# Nanobody variants against the sorting nexin-33 BAR domain

A helical protein surface poses a mixed chemical problem. Its backbone is largely occupied with its own hydrogen bonds, so a binder must work mostly with side chains, covering nonpolar patches without leaving nearby charges buried and unpaired. The target here was such a surface, on the BAR domain of Xenopus laevis sorting nexin-33.

Target sequence: LQDVEERVDVFKAFSKKMDESVLQLSSVVSELARKHLGGFRKEFQKLGAAFQGLSHSFQLDPPYSSEPLVGAISHTGRTYEAVGEMFAEQPKNDQFRFLDTLSLYQGLLSNFPDIIHLQKGAFAKVKDSQRMSDEGRMEQDEADGVRKRCRVVGFALQAEINHFHQRRLLDFKQAIQHYLKEQIIFYRRVSQELEKTLHLYDEL

Starting nanobody sequence: QLQLVESGGGLVQAGGSMRLSCAASGSISGYIMGWHRQAPGKQRELVAAIVLRVSGYDDSVKGRFTISRDNTKNTVYLQMNSLKVEDTAVYYCARGNFYNEDDLYWGQGTQVTVSS

Backbone model:
């Protein structure tokens, strides 16, 4: 009984701290996703448009309107527009999926405080009912019933805690692995687009 | 007010199977759900409880009974296999604090009779 009480107390502290950490991580990831969809996209669009404007101004000099540099600068503008769109698309490949895992765990963790509270009250109830039975103030069958119910529900809670720990290790490993893999793919694609654009200038 | 309505009880021969259902008028998600039974002349006793996704059983029914839940239908089930005459009782569905029976929301019960 005392060992079970200690395990419940340890899990209470753990689950509270994990809930706070998951909430904070969810907040930070959500803000990052918002920046991808808005601010980063907008700045790359502005940069792309500025390069197109420069290319257009070079076209206004008739002897040089077909100059290969004009084409390379225009391509640079399109490259930065494409990079902006890649940023806007990226949250659905990684950040939103990670947020789904975090949301799942926020829901799971929200169920524990009330159940833990009931279990801790049950430890006291078992002790009180046995004391009352020893004093002749409660039938032994009634006190036995309290212990039996505490055992049945307590076993299920302990198994749920064990299941939660096993599941969270797997789920977070998989979620973070997926997030990192998608981030690697994203930055490689951005790098490749810039490199292709750079090579246009080498051929001039 | 929360209402719990049991169904599926009746007469069955020993060795047989029966499935009880408990339909809730409100959400059961996040609550402990369970089944009690009361045999003639005996105190009501907890048979099975389900805490989120994991269940616990009284020793007298372990291996023979299975509690399950469908949160989308607000329904709890008790699958009873290898029934014995001593399983004869009124079976009650409950929600809430299983450590204090006064704090539980109870159904009206369904009779299960196991004949030899």
């Amino acid at each position: 009984l005392q060992d079970v009480e200690e395990r419940v107390d340890v899990f209470k502290a753990f689950s509270k701290k994990m809930d706070e950490s998951v909430l904070q991580l969810s907040s930070v990831v959500s803000e990052l996703a918002r920046k991808h969809l808005g601010g980063f996209r907008k700045e790359f669009q502005k940069l792309g448009a500025a390069f197109q404007g420069l290319s257009h101004s070079f076209q206004l000099d008739p002897p040089y309107s077909s100059e290969p540099l004009v084409g390379a600068i225009s391509h640079t503008g399109r490259t930065y527009e494409a990079v902006g769109e890649m940023f806007a698309e990226q949250p659905k490949n990684d950040q939103f999926r990670f947020l789904d895992t975090l949301s799942l765990y926020q829901g799971l963790l929200s169920n524990f405080p009330d159940i833990i509270h009931l279990q801790k009250g049950a430890f006291a109830k078992v002790k009180d009912s046995q004391r009352m039975s020893d004093e002749g103030r409660m039938e032994q069958d009634e006190a036995d019933g309290v212990r039996k119910r505490c055992r049945v529900v307590g076993f299920a809670l302990q198994a749920e805690i064990n299941h939660f720990h096993q599941r969270r290790l797997l789920d977070f490993k998989q979620a973070i692995q997926h997030y990192l893999k998608e981030q690697i793919i994203f930055y490689r694609r951005v790098s490749q687009e810039l490199e292709k654009t750079l090579h246009l200038y080498d051929e001039l | 007010q929360l209402q719990l309505v049991e169904s599926g009880g009746g007469l069955v021969q020993a060795g047989g199977s029966m499935r009880l259902s408990c339909a809730a008028s409100g959400s059961i998600s996040g609550y402990i759900m369970g089944w009690h039974r009361q045999a003639p002349g005996k105190q009501r006793e907890l048979v099975a409880a389900i805490v989120l996704r994991v269940s616990g059983y009284d020793d007298s029914v372990k291996g023979r009974f299975t509690i399950s839940r469908d949160n989308t239908k607000n329904t709890v089930y008790l699958q009873m296999n290898s029934l014995k005459v001593e399983d004869t009782a009124v079976y009650y569905c409950a929600r809430g604090n299983f450590y204090n029976e006064d704090d539980l929301y109870w159904g009206q019960g369904t009779q299960v009779t196991v004949s030899s």

All structures and binding changes were computed, and none was checked by experiment. Each trial made one swap in the baseline, the best design up to that point. Residues were numbered sequentially along each chain, with no antibody numbering scheme.

## 1. Arg53Met

Methionine replaced Arg53 in the binder's CDR2 loop. The starting design had no reliable pose, so the arginine's partners were unknown. The swap was predicted to weaken binding and was dropped. The variant could not be placed reliably either, which left no structural explanation.

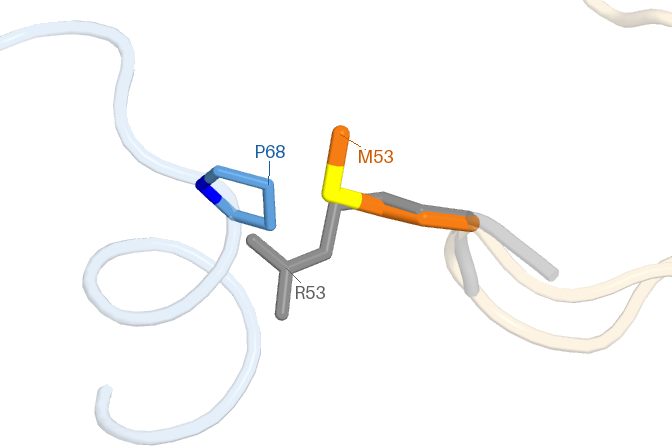
Arg53Met near target Pro68, with the old binder laid onto the new pose, the old side chain gray, the new one orange and target residues blue. Dashes in these pictures mark polar contacts in a single prediction; the text goes by what most predictions agree on, which may be fewer bonds.

## 2. Val51Ile

Binder Val51, also in CDR2 and without known contacts, became the slightly larger isoleucine. This variant was inferior by the score, and the starting design remained the baseline. Its placement was again too uncertain to suggest a cause.

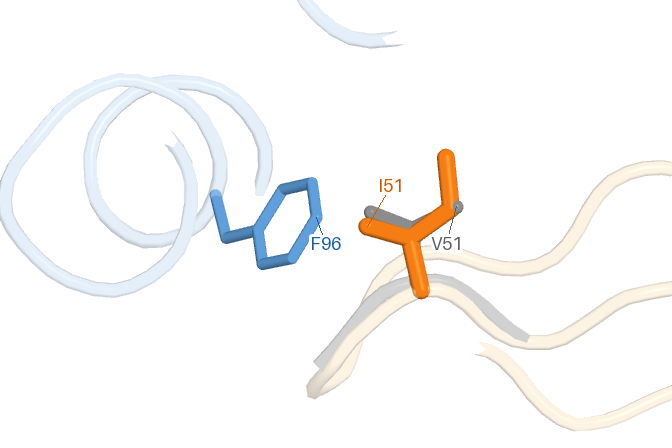
Val51Ile near target Phe96, with the old binder laid onto the new pose.

## 3. Ser55Gly

This swap removed the side chain of CDR2 Ser55, whose surroundings were likewise unresolved. The modelled interaction got much stronger, and Gly55 was carried forward.

The nanobody now had a defined pose, in which Gly55 only grazed target Ala156 and Ala159. So little contact seemed unlikely to account for the gain. Glycine may instead have let the loop approach the helix more closely, or adopt a backbone shape that serine disfavored.

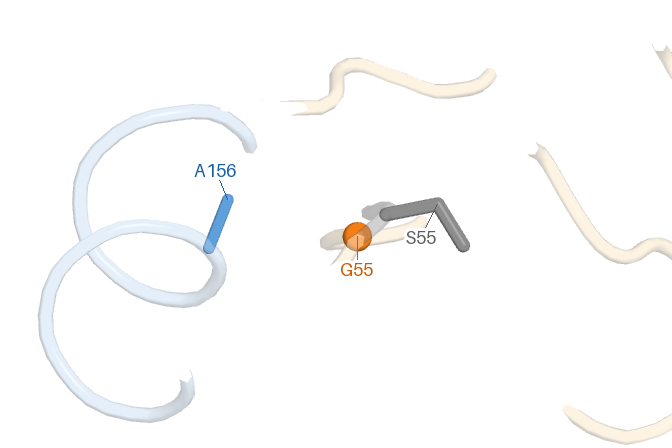
Ser55Gly beside target Ala156.

## 4. Arg53Gly

Glycine replaced binder Arg53, which lay against target Leu108 and held Glu160 through a salt bridge and a backbone hydrogen bond. Predicted binding was about the same, so the baseline stood.

Gly53 kept only the backbone bond. Other contacts also disappeared, including the salt bridge from binder Glu101 to target Arg149. The arginine side chain apparently contributed less than its contacts suggested.

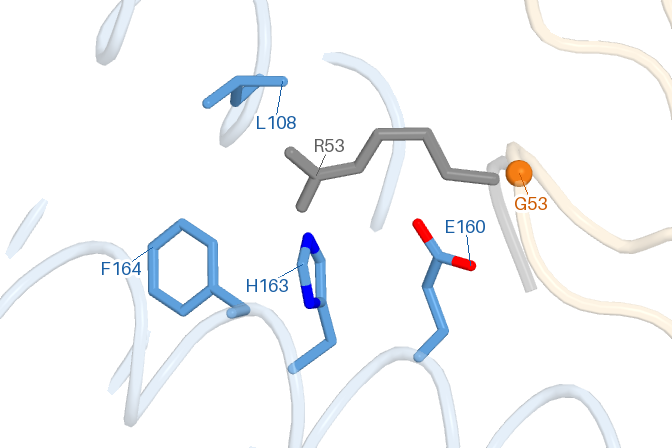
Arg53Gly with target Leu108, Glu160, His163 and Phe164.

## 5. Tyr99Phe

In CDR3, Tyr99 became phenylalanine. The tyrosine had touched target Leu118, Gln119, Ala122, Cys150 and Val153, and hydrogen-bonded to Gln119. The two designs were about level by the score, and tyrosine stayed.

Phe99 kept those packing partners and lost the Gln119 bond, while adding contact with target Arg149 and a backbone hydrogen bond to Lys125. The hydroxyl seemed either dispensable or compensated for.

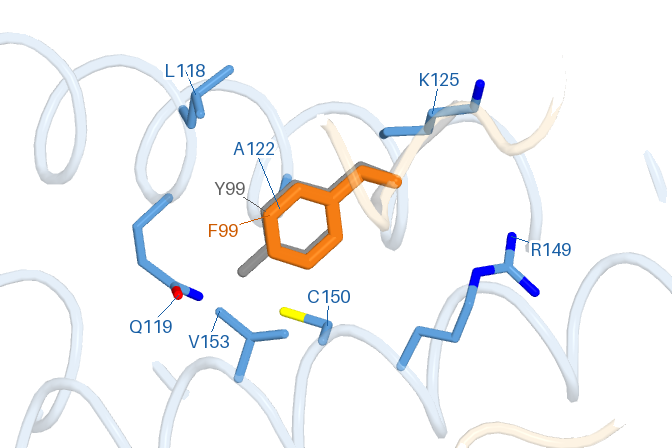
Tyr99Phe among target Leu118, Gln119, Ala122, Lys125, Arg149, Cys150 and Val153.

## 6. Val54Ser

Serine replaced CDR2 Val54, which rested on target Ala159, Glu160 and His163 and made a backbone hydrogen bond to Glu160. The swap was predicted to strengthen binding and joined Gly55 in the baseline.

Ser54 gave up His163 but added hydrogen bonds to the side chain and backbone of Glu160. Binder Ile32 also gained packing with target Val153, as did binder Arg53 with Glu160. A hydroxyl suits a neighboring carboxylate, but removing valine's branched bulk could also have helped, and this trial could not separate the effects.

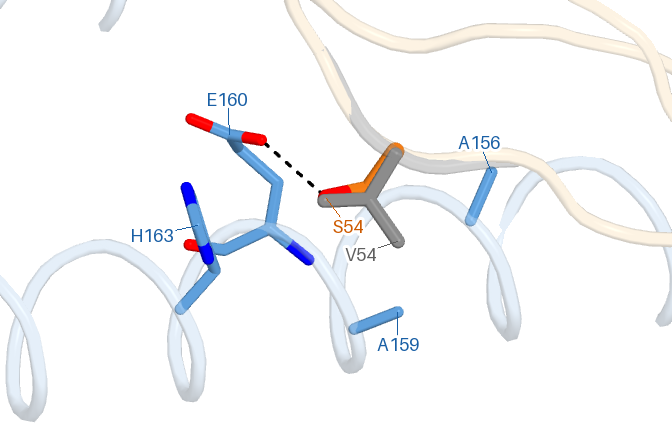
Val54Ser with target Ala156, Ala159, Glu160 and His163.

## 7. Val51His

Binder Val51, nestled among target Ile115, Ala156, Leu157 and Glu160, was changed to histidine. The modelled interaction got much weaker, and valine was retained.

His51 reached target Val153 and hydrogen-bonded to its backbone, but lost Glu160. Binder Ile32 lost its contacts with target Ile115 and Val153. A larger, polar ring probably fitted this mostly nonpolar patch poorly. The earlier isoleucine result was also consistent with a size limit, though it lacked a dependable structure.

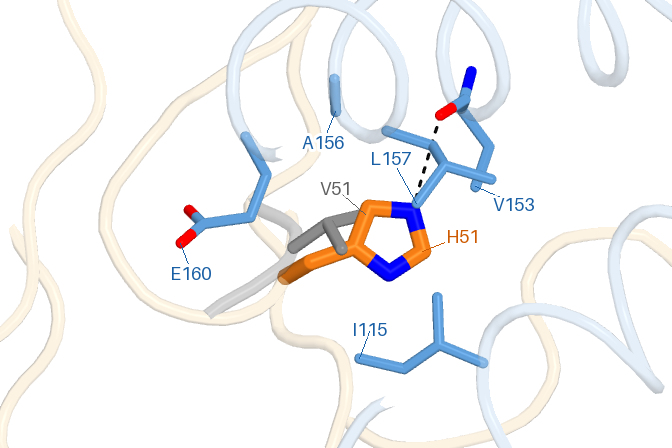
Val51His among target Ile115, Val153, Ala156, Leu157 and Glu160.

## 8. Phe98Tyr

Tyrosine replaced CDR3 Phe98, which touched target Val153 and made a backbone hydrogen bond to Arg149. Predicted binding hardly moved, and the swap was not kept. Tyr98 preserved those interactions, suggesting that its hydroxyl was accommodated but found no useful partner.

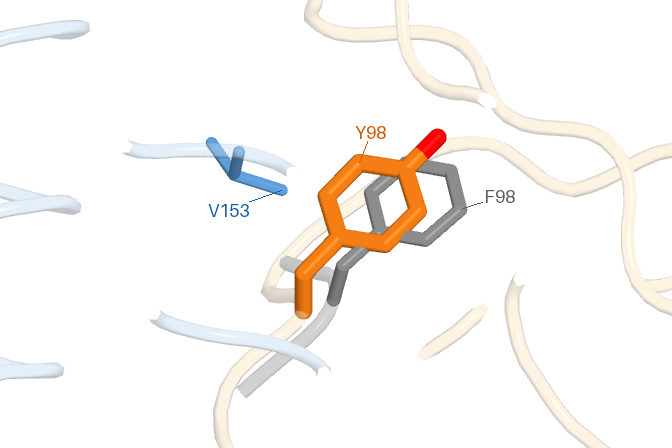
Phe98Tyr beside target Val153.

## 9. Leu52Arg

CDR2 Leu52, which covered target Asn111, Phe112, Ile115 and Glu160, became arginine. The variant was neither superior nor inferior by the score, so leucine remained.

Arg52 formed a salt bridge with target Glu160 and a hydrogen bond to the backbone of Leu108, but left Asn111, Phe112 and Ile115. The new polar interactions may have roughly repaid the lost packing.

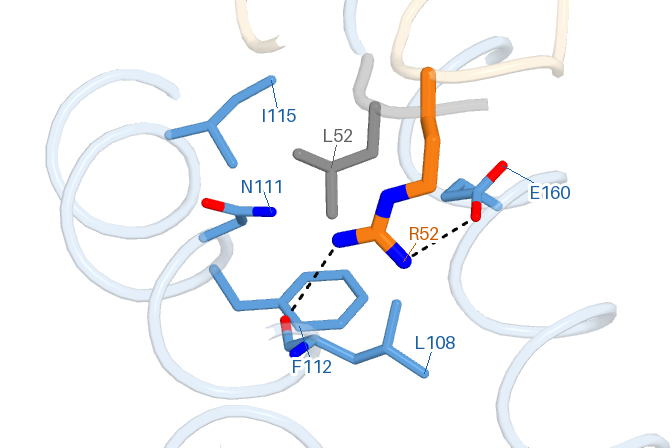
Leu52Arg with target Leu108, Asn111, Phe112, Ile115 and Glu160.

## 10. Ser54His

Histidine took the place of binder Ser54, which touched target Ala159 and was hydrogen-bonded to Glu160. This was predicted to weaken binding and was set aside.

His54 reached target His163 and still bonded to Glu160, though no longer to its backbone. Binder Ile32 and Ala49 lost packing, and binder Arg53 came close to the like charge of target Arg167. The bulkier ring may have shifted the loop's seating.

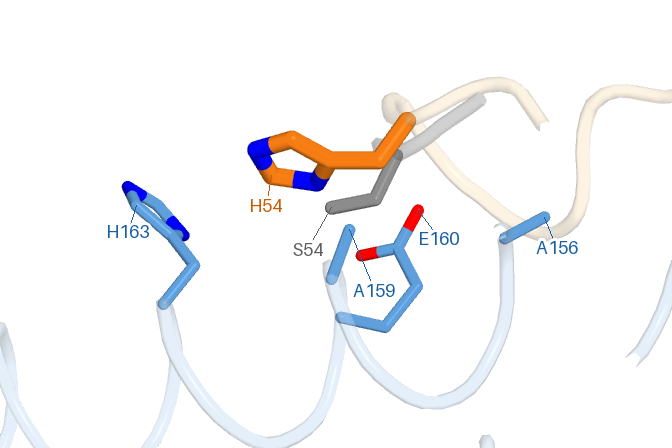
Ser54His with target Ala156, Ala159, Glu160 and His163.

## 11. Arg53Ser

Binder Arg53 was shortened to serine. In this baseline it lay against target Leu108, Glu160 and His163, with its salt bridge and backbone bond to Glu160 intact. The modelled interaction held about steady, and the baseline was unchanged.

Ser53 kept the backbone bond and made hydrogen bonds to Glu160 and His163. As with glycine, the salt bridge appeared expendable.

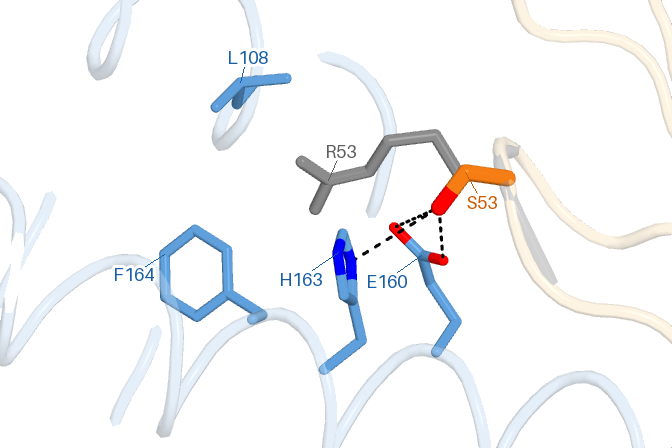
Arg53Ser with target Leu108, Glu160, His163 and Phe164.

## 12. Arg53Val

Valine was next substituted for binder Arg53, putting a nonpolar group where arginine had met target Leu108, Glu160 and His163. The variant was comparable by the score and was not adopted.

Val53 retained the His163 contact and the backbone bond to Glu160, and binder Leu52 gained its own backbone bond to that glutamate. The loop seemed to hold Glu160 largely through its main chain.

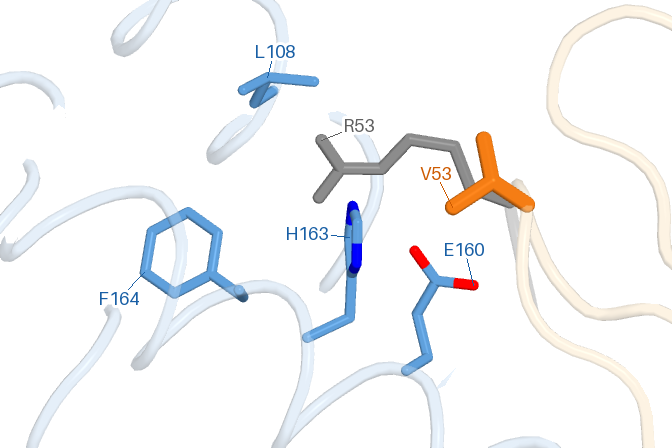
Arg53Val with target Leu108, Glu160, His163 and Phe164.

## 13. Arg53Lys

Lysine replaced binder Arg53, preserving the positive charge that had paired with target Glu160. The modelled interaction got weaker, so arginine stayed.

Lys53 kept only the backbone bond to Glu160, and binder Ile32 lost its packing. Glycine had tolerated the same sparse contact and valine the same Ile32 loss, so these changes did not explain the result. Positive charge alone was evidently insufficient.

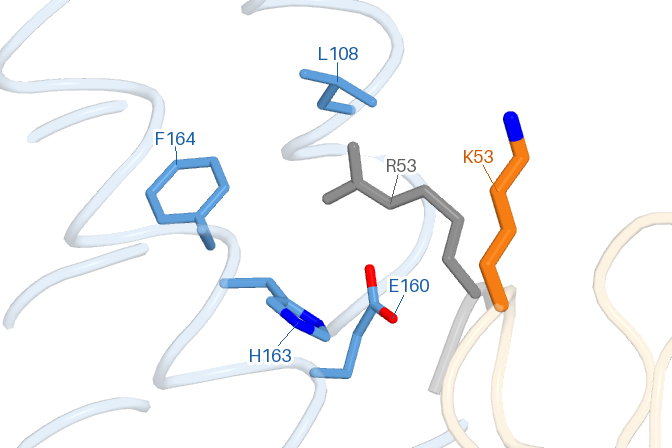
Arg53Lys with target Leu108, Glu160, His163 and Phe164.

## 14. Ser54Ala

Changing binder Ser54 to alanine removed the hydroxyl that bonded to target Glu160. No clear change in binding was predicted, and serine was kept.

Ala54 still touched target Ala159 and Glu160 and retained its backbone bond to the latter. With alanine matching serine, and both valine and histidine falling behind it, small size probably mattered more here than side-chain hydrogen bonding.

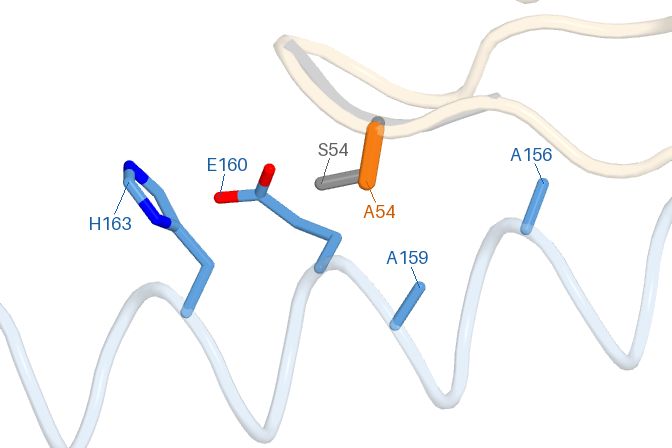
Ser54Ala with target Ala156, Ala159, Glu160 and His163.

## 15. Ile32Met

In CDR1, Ile32 spanned target Ile115 and Val153 and was swapped for methionine. The result was a near tie by the score, leaving the baseline in place.

Met32 touched only Ile115. Some CDR2 packing was lost, while binder Leu46 gained a backbone hydrogen bond to target Lys148. These rearrangements may have offset one another.

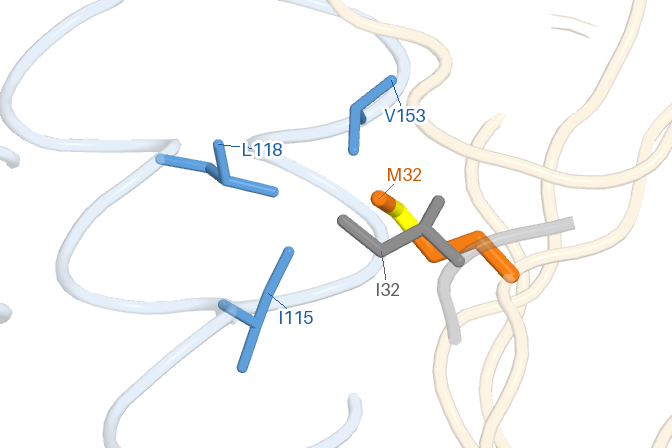
Ile32Met with target Ile115, Leu118 and Val153.

## 16. Tyr99Thr

Threonine replaced binder Tyr99, whose ring lay across target Leu118, Ala122, Cys150 and Val153 and whose hydroxyl bonded to Gln119. The variant was slightly superior by the score and became the baseline.

Thr99 touched target Ala122 and Lys125 and made a backbone hydrogen bond to Arg149. A smaller residue may have let CDR3 settle more comfortably than either aromatic ring did, although so modest a gain supported only a tentative explanation.

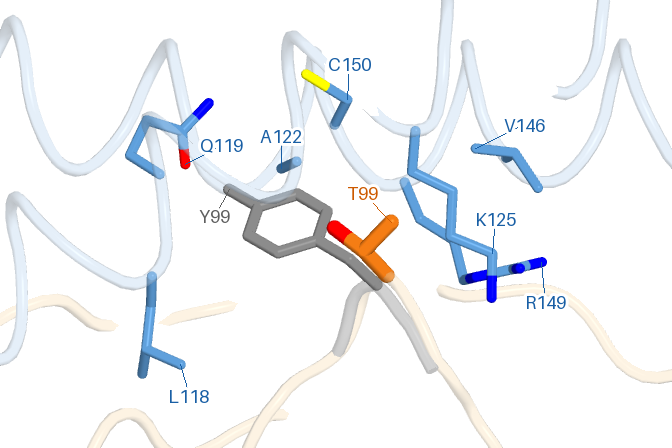
Tyr99Thr among target Leu118, Gln119, Ala122, Lys125, Val146, Arg149 and Cys150.

## 17. Glu101Tyr

CDR3 Glu101, which lay along target Arg149 and formed a salt bridge with it, became tyrosine. The modelled interaction was essentially unchanged, and glutamate remained.

Tyr101 leaned on the same arginine and hydrogen-bonded to it, while binder Thr99 rearranged its contacts. A neutral polar ring apparently could stand in for the negative charge.

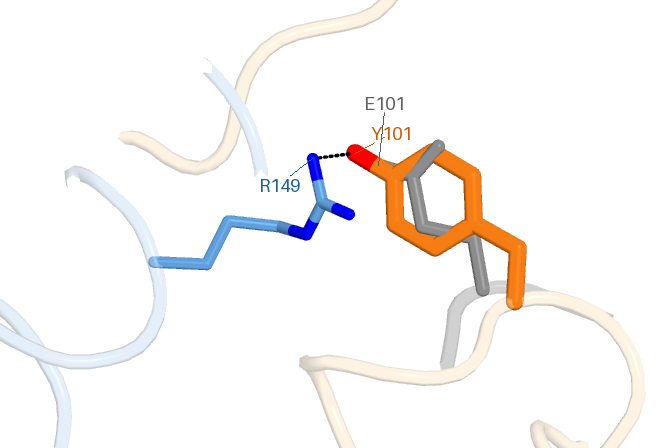
Glu101Tyr beside target Arg149.

## 18. Ile32Leu

Binder Ile32, still touching target Ile115 and Val153, was exchanged for its isomer leucine. Predicted binding stayed about the same, and the swap was not carried forward. Leu32 kept Ile115 and traded Val153 for target Leu118. Together with methionine, this suggested that several nonpolar shapes could serve here.

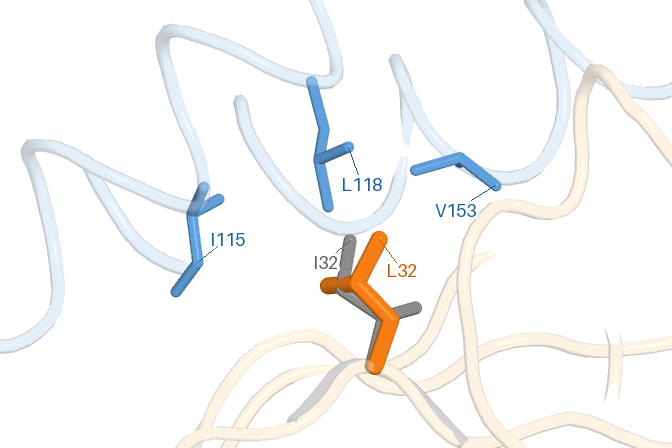
Ile32Leu with target Ile115, Leu118 and Val153.

## The best design and what the predictions favored

The best design carried Val54Ser, Ser55Gly and Tyr99Thr. It was far superior to the start by the score, and its interface was predicted with confidence.

Final nanobody sequence: QLQLVESGGGLVQAGGSMRLSCAASGSISGYIMGWHRQAPGKQRELVAAIVLRSGGYDDSVKGRFTISRDNTKNTVYLQMNSLKVEDTAVYYCARGNFTNEDDLYWGQGTQVTVSS

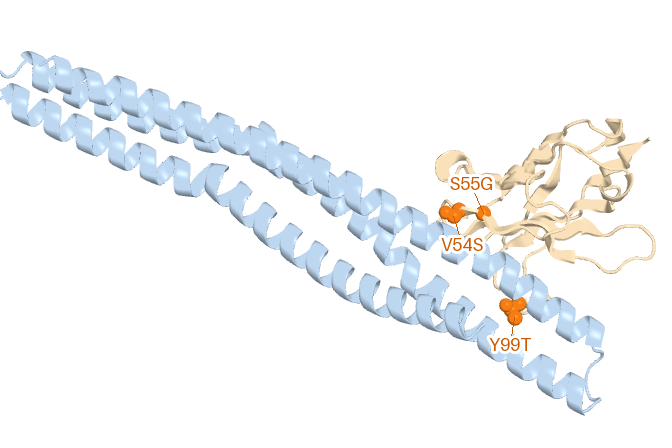
The final complex, with the target pale blue, the binder pale orange and the side chains that differ from the start shown as orange spheres.

The predictions favored a compact CDR2 lying close to the target helix around Ala156, Ala159 and Glu160. Glycine at binder position 55 gave the largest gain, position 54 did best with a small serine or alanine, and valine suited position 51 against target Ile115 and Leu157. The backbone of binder residues 53 and 54 bonded to target Glu160, while position 53 accepted arginine, glycine, serine or valine, and position 52 accepted leucine or arginine.

Around this core, binder Leu46, Ala49 and Asn97 made contacts but were never varied. Binder position 32 accepted each nonpolar side chain tried, and position 98 took phenylalanine or tyrosine against target Val153. Threonine was slightly preferred at binder position 99, and either glutamate or tyrosine at 101 could partner target Arg149.

The predictions argued most strongly against histidine at binder position 51 and serine at 55. They also disfavored bulk at 54 and lysine at 53, as well as isoleucine at 51 and methionine at 53, though those two were tried only in the poorly defined starting complex. Overall, they favored a close steric fit over additional side-chain hydrogen bonds or salt bridges.